Designing a nanobody against a ubiquitin-like domain

A phenylalanine sits on a helix of this target, a metazoan ubiquitin-like domain-containing protein, with a methionine, an isoleucine and an arginine nearby. Every structure and verdict on binding here is predicted, and none is measured.

Target sequence: MPKVKLHYTLEGDTSVIATLSANISKMEFIFRGLPGAPENYKPTKLETADGSPITDYSLPPPDTVYVVGIKV

Starting nanobody: QVQLVESGGGSVQAGGSLRLSCVASGDIFSIEAMGWFRQAPGKEREGVAALIVSSGSTYYADSVKGRFTVSLDNAKNTVYLQMNSLKPEDTALYYCAAQAEVRDKDGIRIEITYWGQGTQVTVSA

A model of the two together, with the target as the first chain:
Amino acid sequence: MPKVKLHYTLEGDTSVIATLSANISKMEFIFRGLPGAPENYKPTKLETADGSPITDYSLPPPDTVYVVGIKV
Amino acid sequence: QVQLVESGGGSVQAGGSLRLSCVASGDIFSIEAMGWFRQAPGKEREGVAALIVSSGSTYYADSVKGRFTVSLDNAKNTVYLQMNSLKPEDTALYYCAAQAEVRDKDGIRIEITYWGQGTQVTVSA
Repeated sequence: MPKVKLHYTLEGDTSVIATLSANISKMEFIFRGLPGAPENYKPTKLETADGSPITDYSLPPPDTVYVVGIKV
Repeated sequence: QVQLVESGGGSVQAGGSLRLSCVASGDIFSIEAMGWFRQAPGKEREGVAALIVSSGSTYYADSVKGRFTVSLDNAKNTVYLQMNSLKPEDTALYYCAAQAEVRDKDGIRIEITYWGQGTQVTVSA
């Protein structure tokens, strides 16, 4: 399983509110079963480190993933 | 909204086969991927198999690769998991999952994961 650095952020905010590295299965990647999410948090999109959207989940995740979401 | 209903679980001896079904209903056109997860007692839920709706691409956990096959019948909105050469280690509650994308009132893309209630698979040595 690939090891991925996950940075959790909020929509409209560049600040990282949580970070961890984890082995992420392909199914976790496709279904957003990502570890370490903040409380009351809903992901809305994934991005690469340079801010590009991740939309093709048939490809391996990059080494670093920014998870963008909202507080719920 | 999307509802997922699993069926096809049961008990089988090692080496046997089972086929699980998961029927999707509701806002089915929003679904981008479907798949199967499982959870054994005292263990974390793990991904088993996935299918990307647009491409037909499939993905499997290493532990099931070559033994399990995920497929989709678009006409029936049903995803299947064919499980062959079953081992006692495959004993778990199996969940259907769907990853969907919708847009809110402002046109913002929102990702939603839907889960079924699960169907039990038990494999005896």

Numbering is sequential along each chain, not an antibody scheme. At the start, the binder's Ala33, Phe37, Ala50, Ala97 and Gln99 surround that phenylalanine, the target's Phe31. Each step changes the parent, the best design so far. Changed residues are always the binder's, and the partners they touch are the target's.

1. What does D104Y+E111W do in CDR3? Asp104 has no steady partner, while Glu111 forms a salt bridge with Arg32 and touches Thr44. By the model, the variant is more likely to bind, and it becomes the parent. Tyr104 reaches Ile70 and Val72. Trp111 lies against Arg32, Pro43 through Leu46 and the target's Tyr57, and its backbone hydrogen-bonds to that of Pro43. The rings probably bury more nonpolar surface, while the binder's Glu32 takes over the salt bridge.

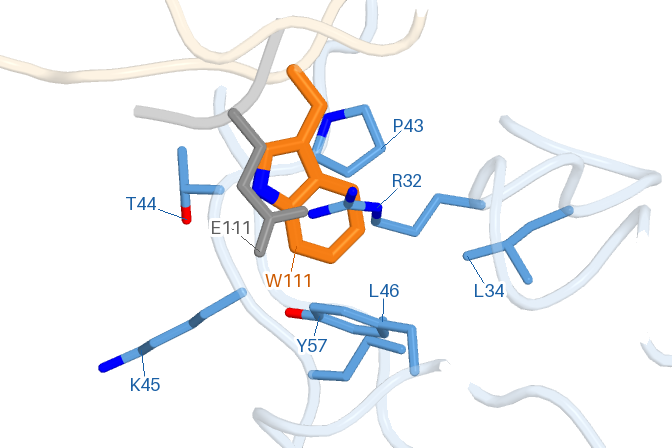
E111W beside the target's Arg32, Pro43, Thr44 and Tyr57, with the old side chain gray, the new one orange and target residues blue. The close-ups each come from a single predicted structure, whose polar contacts are dashed; the text follows the consensus of the predictions, so the two can differ.

2. How does E32V+A33S+I108F fare? In CDR1, Glu32 pairs with Arg32 and Ala33 grazes Ile30 and Phe31; in CDR3, Ile108 touches Ile70. Binding is less likely in the model, so the parent stays. Val32 only brushes Arg32, Ser33 meets Phe31, and Phe108 spreads across Glu11, Thr44 and Ile70. Burying a polar serine against a ring may be costly, but no change is isolated.

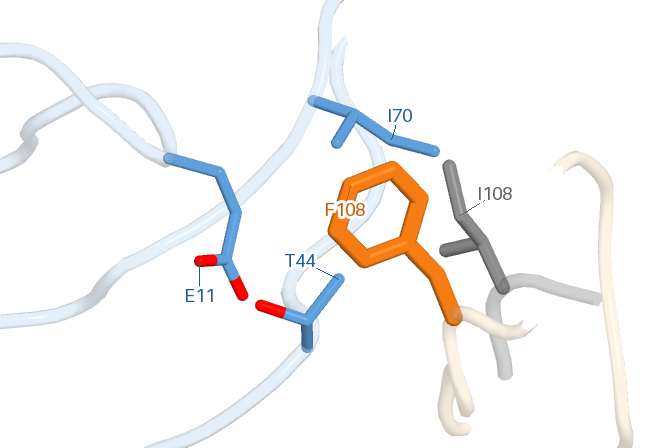
I108F with the target's Glu11, Thr44 and Ile70.

3. What comes of E32Q+I112E? Glu32 holds the salt bridge to Arg32, and Ile112 in CDR3 has no lasting contact. The model rates this design more likely to bind, and both changes are kept. Gln32 hardly reaches Arg32, which pairs with the binder's Glu101 instead, and Glu112 forms a salt bridge with Lys42. Matching both positive charges plausibly helps.

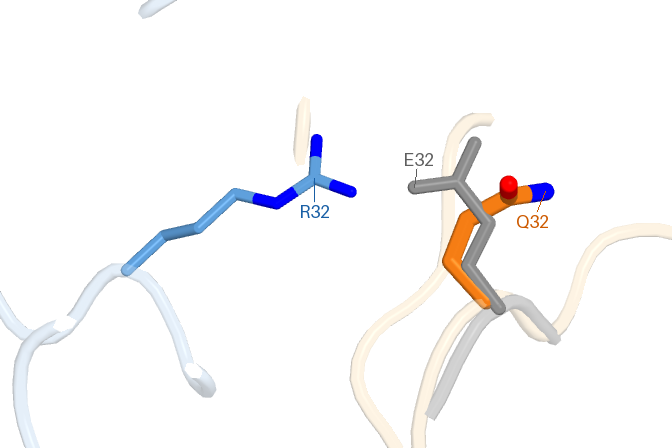
E32Q near the target's Arg32.

4. And R103P+D106G+I110V, all in CDR3? Arg103 and Asp106 make no steady contact; Ile110 rests on Lys42 and Ile70. The result is more likely to bind, by the model, and replaces the parent. Val110 keeps both partners, Pro103 and Gly106 stay clear of the target, and the binder's Trp111 gains a hydrogen bond to the Thr44 backbone. The contacts explain little, though proline and glycine may favor a suitable loop shape.

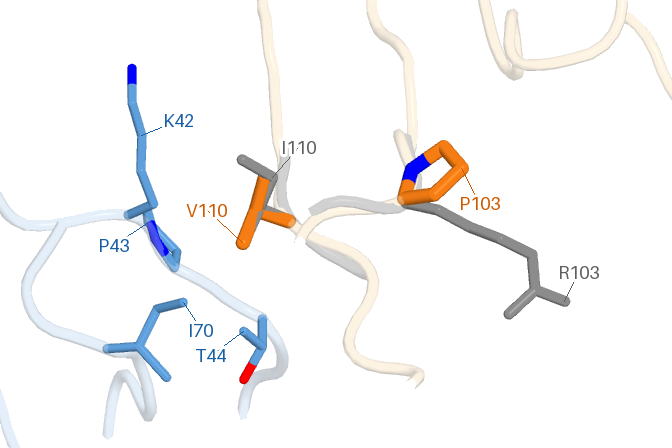
I110V and R103P with the target's Lys42, Pro43, Thr44 and Ile70.

5. What follows from S57N+Q99G? Ser57 in CDR2 has no steady partner, and Gln99 in CDR3 lies against Phe31 and Arg32. Modelled binding becomes more likely, and the pair is carried forward. Asn57 remains unengaged and Gly99 only skims Phe31. Elsewhere in the binder, Ala50 gains Met27, Ile52 regains Ile30 and Trp111 hydrogen-bonds to the Phe31 backbone, although Glu101 loses Arg32. Removing a side chain may let the helix settle closer.

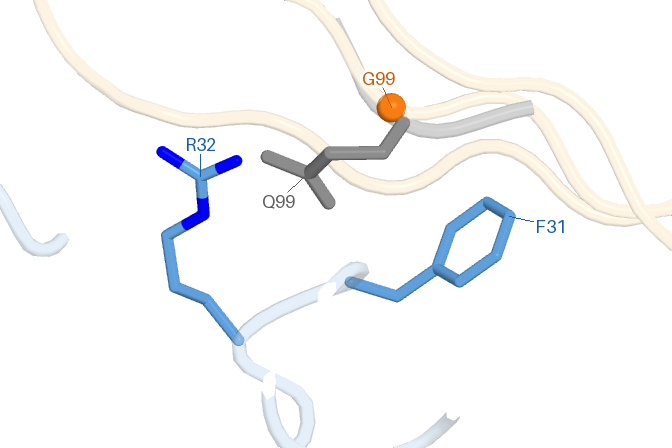
Q99G beside the target's Phe31 and Arg32.

6. Where does A33W+M34Y+A97I+R109S lead? Ala33 and Ala97 both touch Phe31, Met34 grazes it, and Arg109 grazes Thr44. This variant is far less likely to bind, by the model, and is dropped. Trp33 and Ile97 still meet Phe31, Tyr34 has no steady partner, and Ser109 brushes Pro43 and Thr44. The binder's Phe37 loses Met27, and its Ala50 and Ile52 lose Ile30, suggesting that the added bulk displaces the helix.

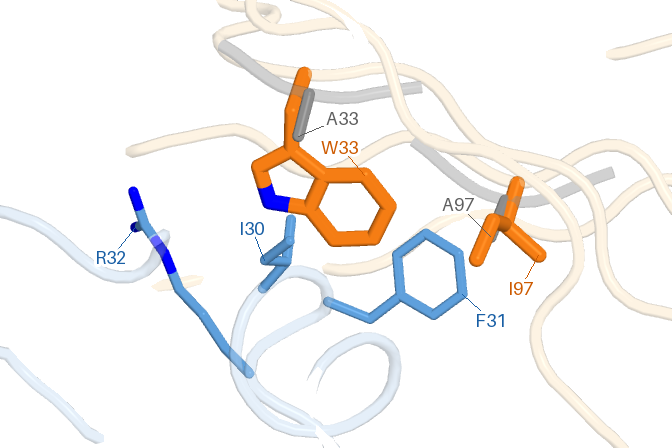
A33W and A97I with the target's Ile30, Phe31 and Arg32.

7. What about A33L+A97R? These replace the same two alanines beside Phe31. The model finds binding about as likely as before, so the parent stands. Both new residues touch Phe31, and Arg97 adds a salt bridge to Glu28, but the binder's Ala50 and Ile52 lose contacts with the helix. Gain and loss may cancel, and larger side chains are evidently not always ruled out here.

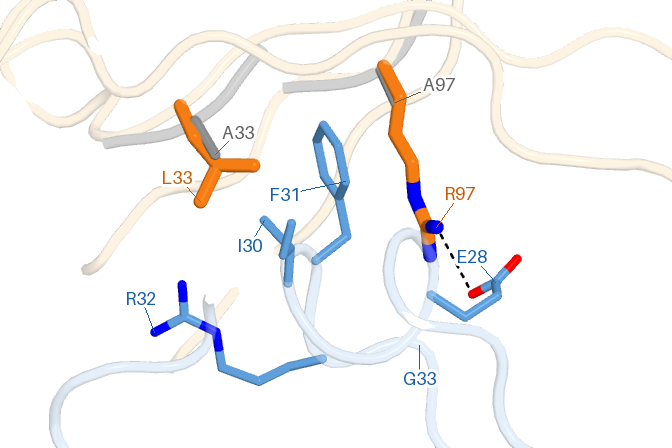
A33L and A97R with the target's Glu28, Ile30 and Phe31.

8. How does the site respond to G35W+A97M? Gly35 in CDR1 lies at the edge of Phe31, and Ala97 rests against it. Predicted binding is much less likely, and the parent is retained. No reliable pose emerges, so new contacts are unknown. A tryptophan in place of glycine could fill the space Phe31 needs.

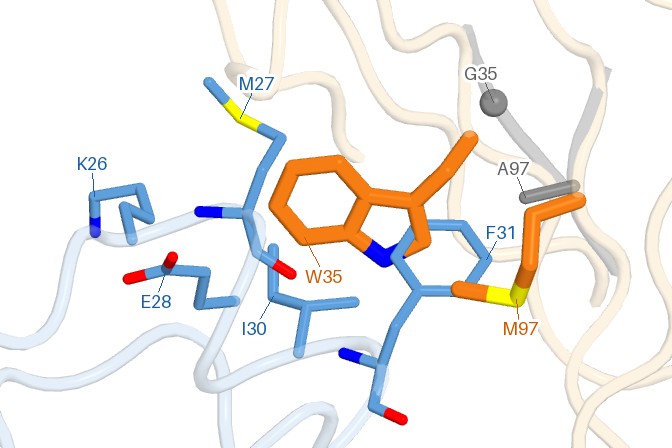
G35W and A97M laid onto the parent's pose, near the target's Met27, Ile30 and Phe31.

9. What happens with G35S+I52K? Gly35 grazes Phe31, and Ile52 in CDR2 leans on Ile30. By the model, the design is far less likely to bind, and it is set aside. Ser35 still only skims Phe31, Lys52 finds no steady partner, and the binder's Phe37 and Ala50 lose Met27. Lysine is probably a poor match for nonpolar Ile30, and even serine may crowd position 35.

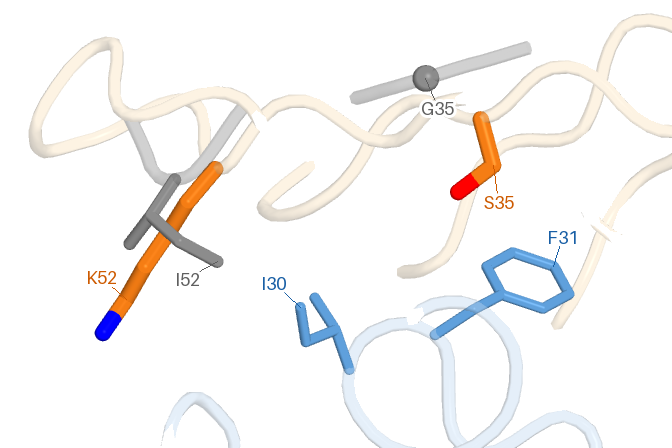
G35S and I52K with the target's Ile30 and Phe31.

10. What is the effect of A33F+M34L+E112Y? Ala33 contacts Phe31, Met34 brushes it, and Glu112 is paired with Lys42. The model makes binding far less likely, leaving the parent in place. The pose is too uncertain to read. Tyrosine cannot keep the salt bridge, and a ring at 33 may crowd Phe31; either could contribute.

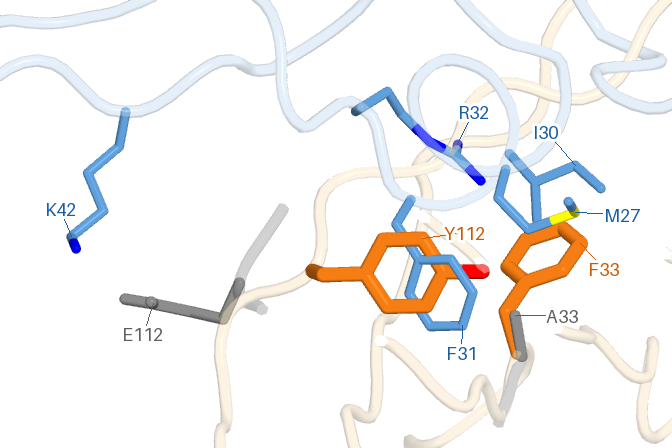
E112Y and A33F laid onto the parent's pose, near the target's Phe31 and Lys42.

11. How does V110I+W111F compare? Val110 touches Lys42 and Ile70; Trp111 lies against Phe31 and Arg32 and hydrogen-bonds to the backbones of Phe31 and Pro43. The variant is much less likely to bind in the model and is discarded. Ile110 keeps the same partners. Phe111 retains the packing and the Pro43 bond, but has no ring NH to offer the Phe31 backbone. That loss may matter, though the binder's Tyr59 also loses Lys26 and its hydrogen bond to Ser58.

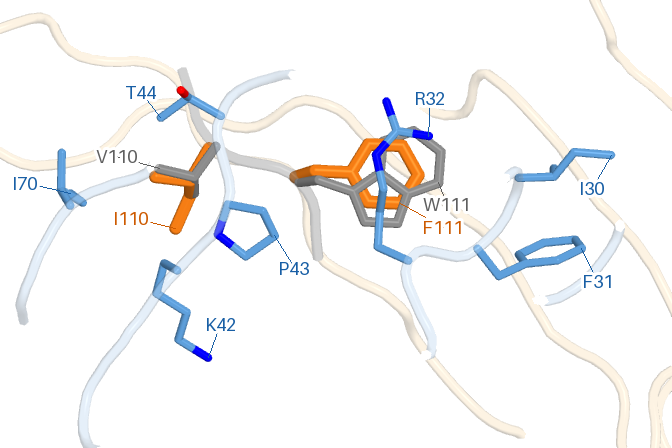
W111F and V110I with the target's Phe31, Arg32, Lys42, Pro43 and Ile70.

12. What does A98E+G99Y bring? Both CDR3 residues make only glancing contact with Phe31. Binding is far less likely, by the model, and neither change is kept. Glu98 stays peripheral, while Tyr99 touches Phe31 and hydrogen-bonds to Arg32. The binder's Ala50 loses Met27 and its Ile52 loses Ile30, undoing gains from step 5, perhaps because the ring props the helix away.

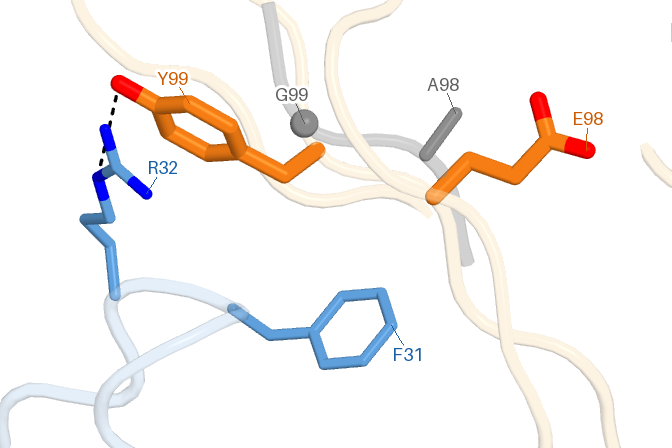
G99Y and A98E beside the target's Phe31 and Arg32.

13. What results from F29S+I52L+N57Y+I108T? Phe29 and Asn57 lack steady partners, Ile52 touches Ile30, and Ile108 touches Ile70. The model judges this design more likely to bind, and it becomes the parent. Leu52 spans Ile30, Ser58 and the target's Tyr57, while the binder's new Tyr57 rests on Ser58. Thr108 keeps Ile70, and Ser29 remains free. Wider CDR2 coverage of the target's loop may explain the gain, even though the binder's Tyr59 gives up Ile30 and Ser58 for Met27.

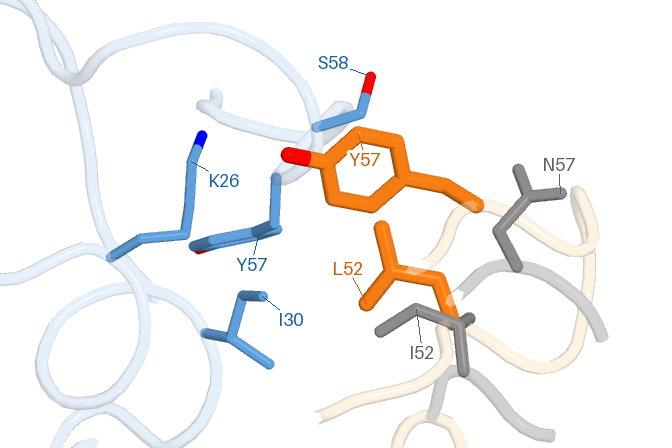
I52L and N57Y with the target's Lys26, Ile30, Tyr57 and Ser58.

14. And A50L+A97V+T108E+V110L? Ala50 in CDR2 touches Met27, Ile30 and Phe31, Ala97 touches Phe31, and Thr108 and Val110 share Ile70, with Val110 also on Lys42. Modelled binding is far less likely, so the parent continues. No dependable pose is found. Leucine may overfill the space at 50, or glutamate may suit Ile70 poorly, but the causes cannot be separated.

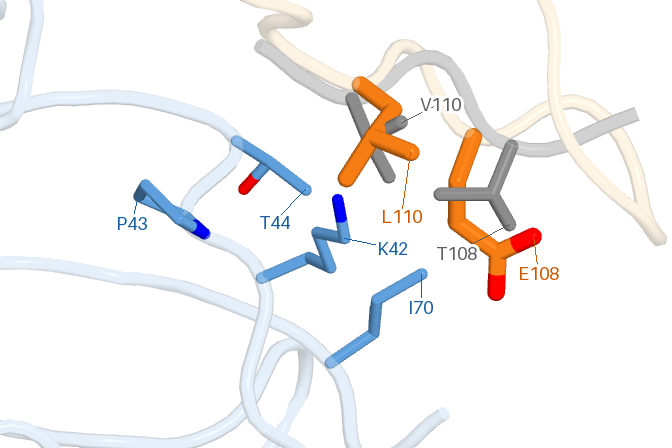
V110L and T108E with the target's Lys42, Pro43, Thr44 and Ile70.

15. How does CDR2 take L52F+Y59Q? Leu52 covers Ile30, Ser58 and the target's Tyr57, and Tyr59 lies along Lys26 and Met27. The variant is less likely to bind, by the model, and is not kept. Phe52 has the same partners as leucine, while Gln59 leaves the helix and hydrogen-bonds to the Ser58 backbone. One polar bond probably does not repay the lost aromatic packing.

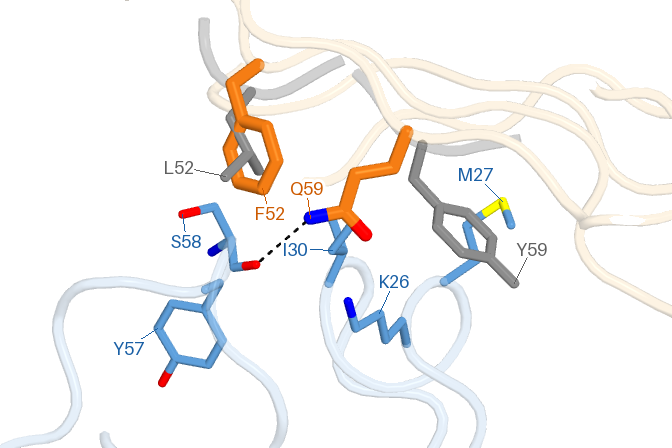
L52F and Y59Q with the target's Lys26, Met27, Ile30, Tyr57 and Ser58.

16. What comes of G35Q+G99A? Each glycine just skims Phe31. In the model, binding becomes less likely, and the parent holds. Gln35 reaches Met27 and Phe31, and Ala99 meets Phe31, but the binder's Ala33 loses Phe31 and its Phe37 and Ala50 lose Met27. The new side chains seem to displace existing contacts.

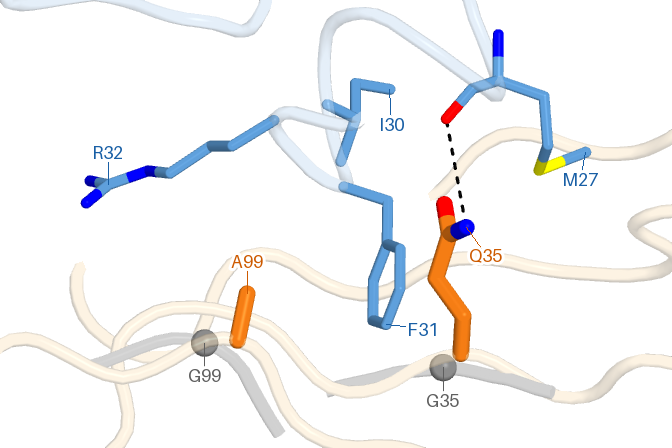
G35Q and G99A with the target's Met27, Ile30 and Phe31.

17. Where does M34W+A50F+Y57Q+A97Y lead? Met34, Ala50 and Ala97 border Phe31, Ala50 also touches Met27 and Ile30, and the binder's Tyr57 rests on Ser58. This design is far less likely to bind, by the model, and is dropped. It docks differently: Phe50 and Tyr97 meet Arg32, Tyr97 hydrogen-bonding to its backbone, while Trp34 and Gln57 lack steady partners. The added rings probably leave the helix too little room.

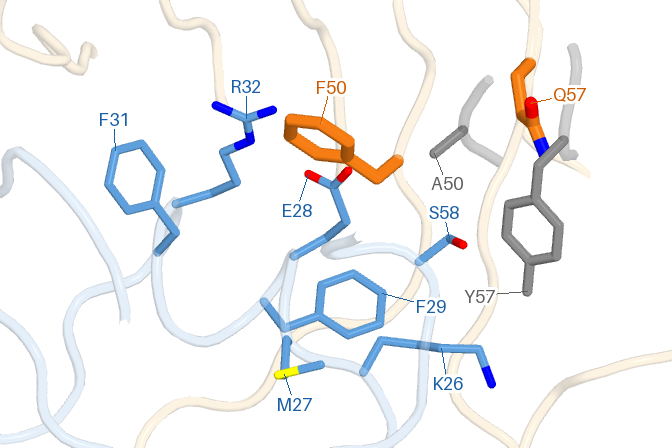
A50F and Y57Q with the target's Met27, Phe31, Arg32 and Ser58.

18. What does M34E+Y104W do? Met34 grazes Phe31, and Tyr104 covers Lys42, Ile70 and Val72. By the model, the variant is about as likely to bind as the parent, which stays. Glu34 remains marginal and Trp104 keeps the same partners, though the binder's Ala50 loses Phe31. Either ring appears to suit this patch.

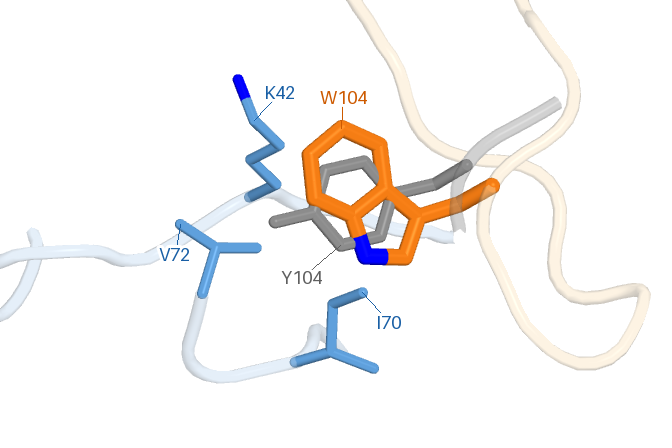
Y104W with the target's Lys42, Ile70 and Val72.

The best design overall comes from step 13 and combines the changes of steps 1, 3, 4, 5 and 13. By the model, it is far more likely to bind than the start, and its interface is confidently predicted.

Final nanobody: QVQLVESGGGSVQAGGSLRLSCVASGDISSIQAMGWFRQAPGKEREGVAALLVSSGYTYYADSVKGRFTVSLDNAKNTVYLQMNSLKPEDTALYYCAAGAEVPYKGGTRVWETYWGQGTQVTVSA

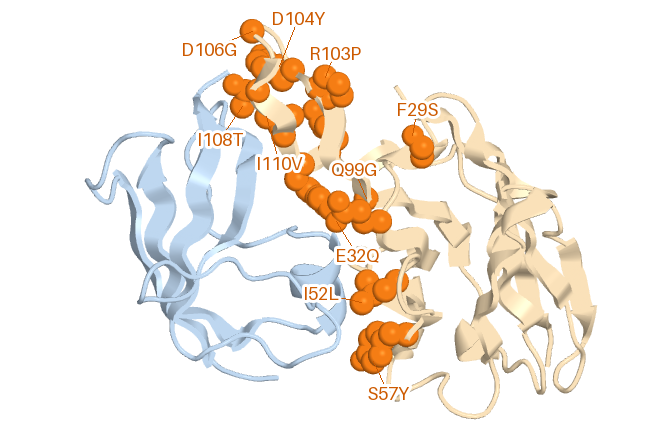
The whole final complex, target pale blue and binder pale orange, with side chains that differ from the start as orange spheres.

What does this target want? Since changes always come in groups, preferences at single positions remain inferences. Above all, the predictions favor room for the helix bearing the target's Met27, Ile30 and Phe31: alanines at binder positions 33, 50 and 97 and glycines at 35 and 99, alongside the framework's Phe37. In CDR2 they favor leucine at 52 against Ile30, with tyrosines at 57 and 59 against the target's Ser58, Lys26 and Met27.

In CDR3, the predictions favor tryptophan at 111, which both packs and hydrogen-bonds, with Thr113 also bonding to the target's Phe31 backbone. Glutamate at 112 answers the target's Lys42, while an aromatic ring at 104, threonine at 108 and valine at 110 cover its Ile70. They disfavor designs that crowd Phe31 with rings, replace either glycine, put lysine at 52 or give up Trp111. Leucine at 33 with arginine at 97 is tolerated, but brings no predicted gain.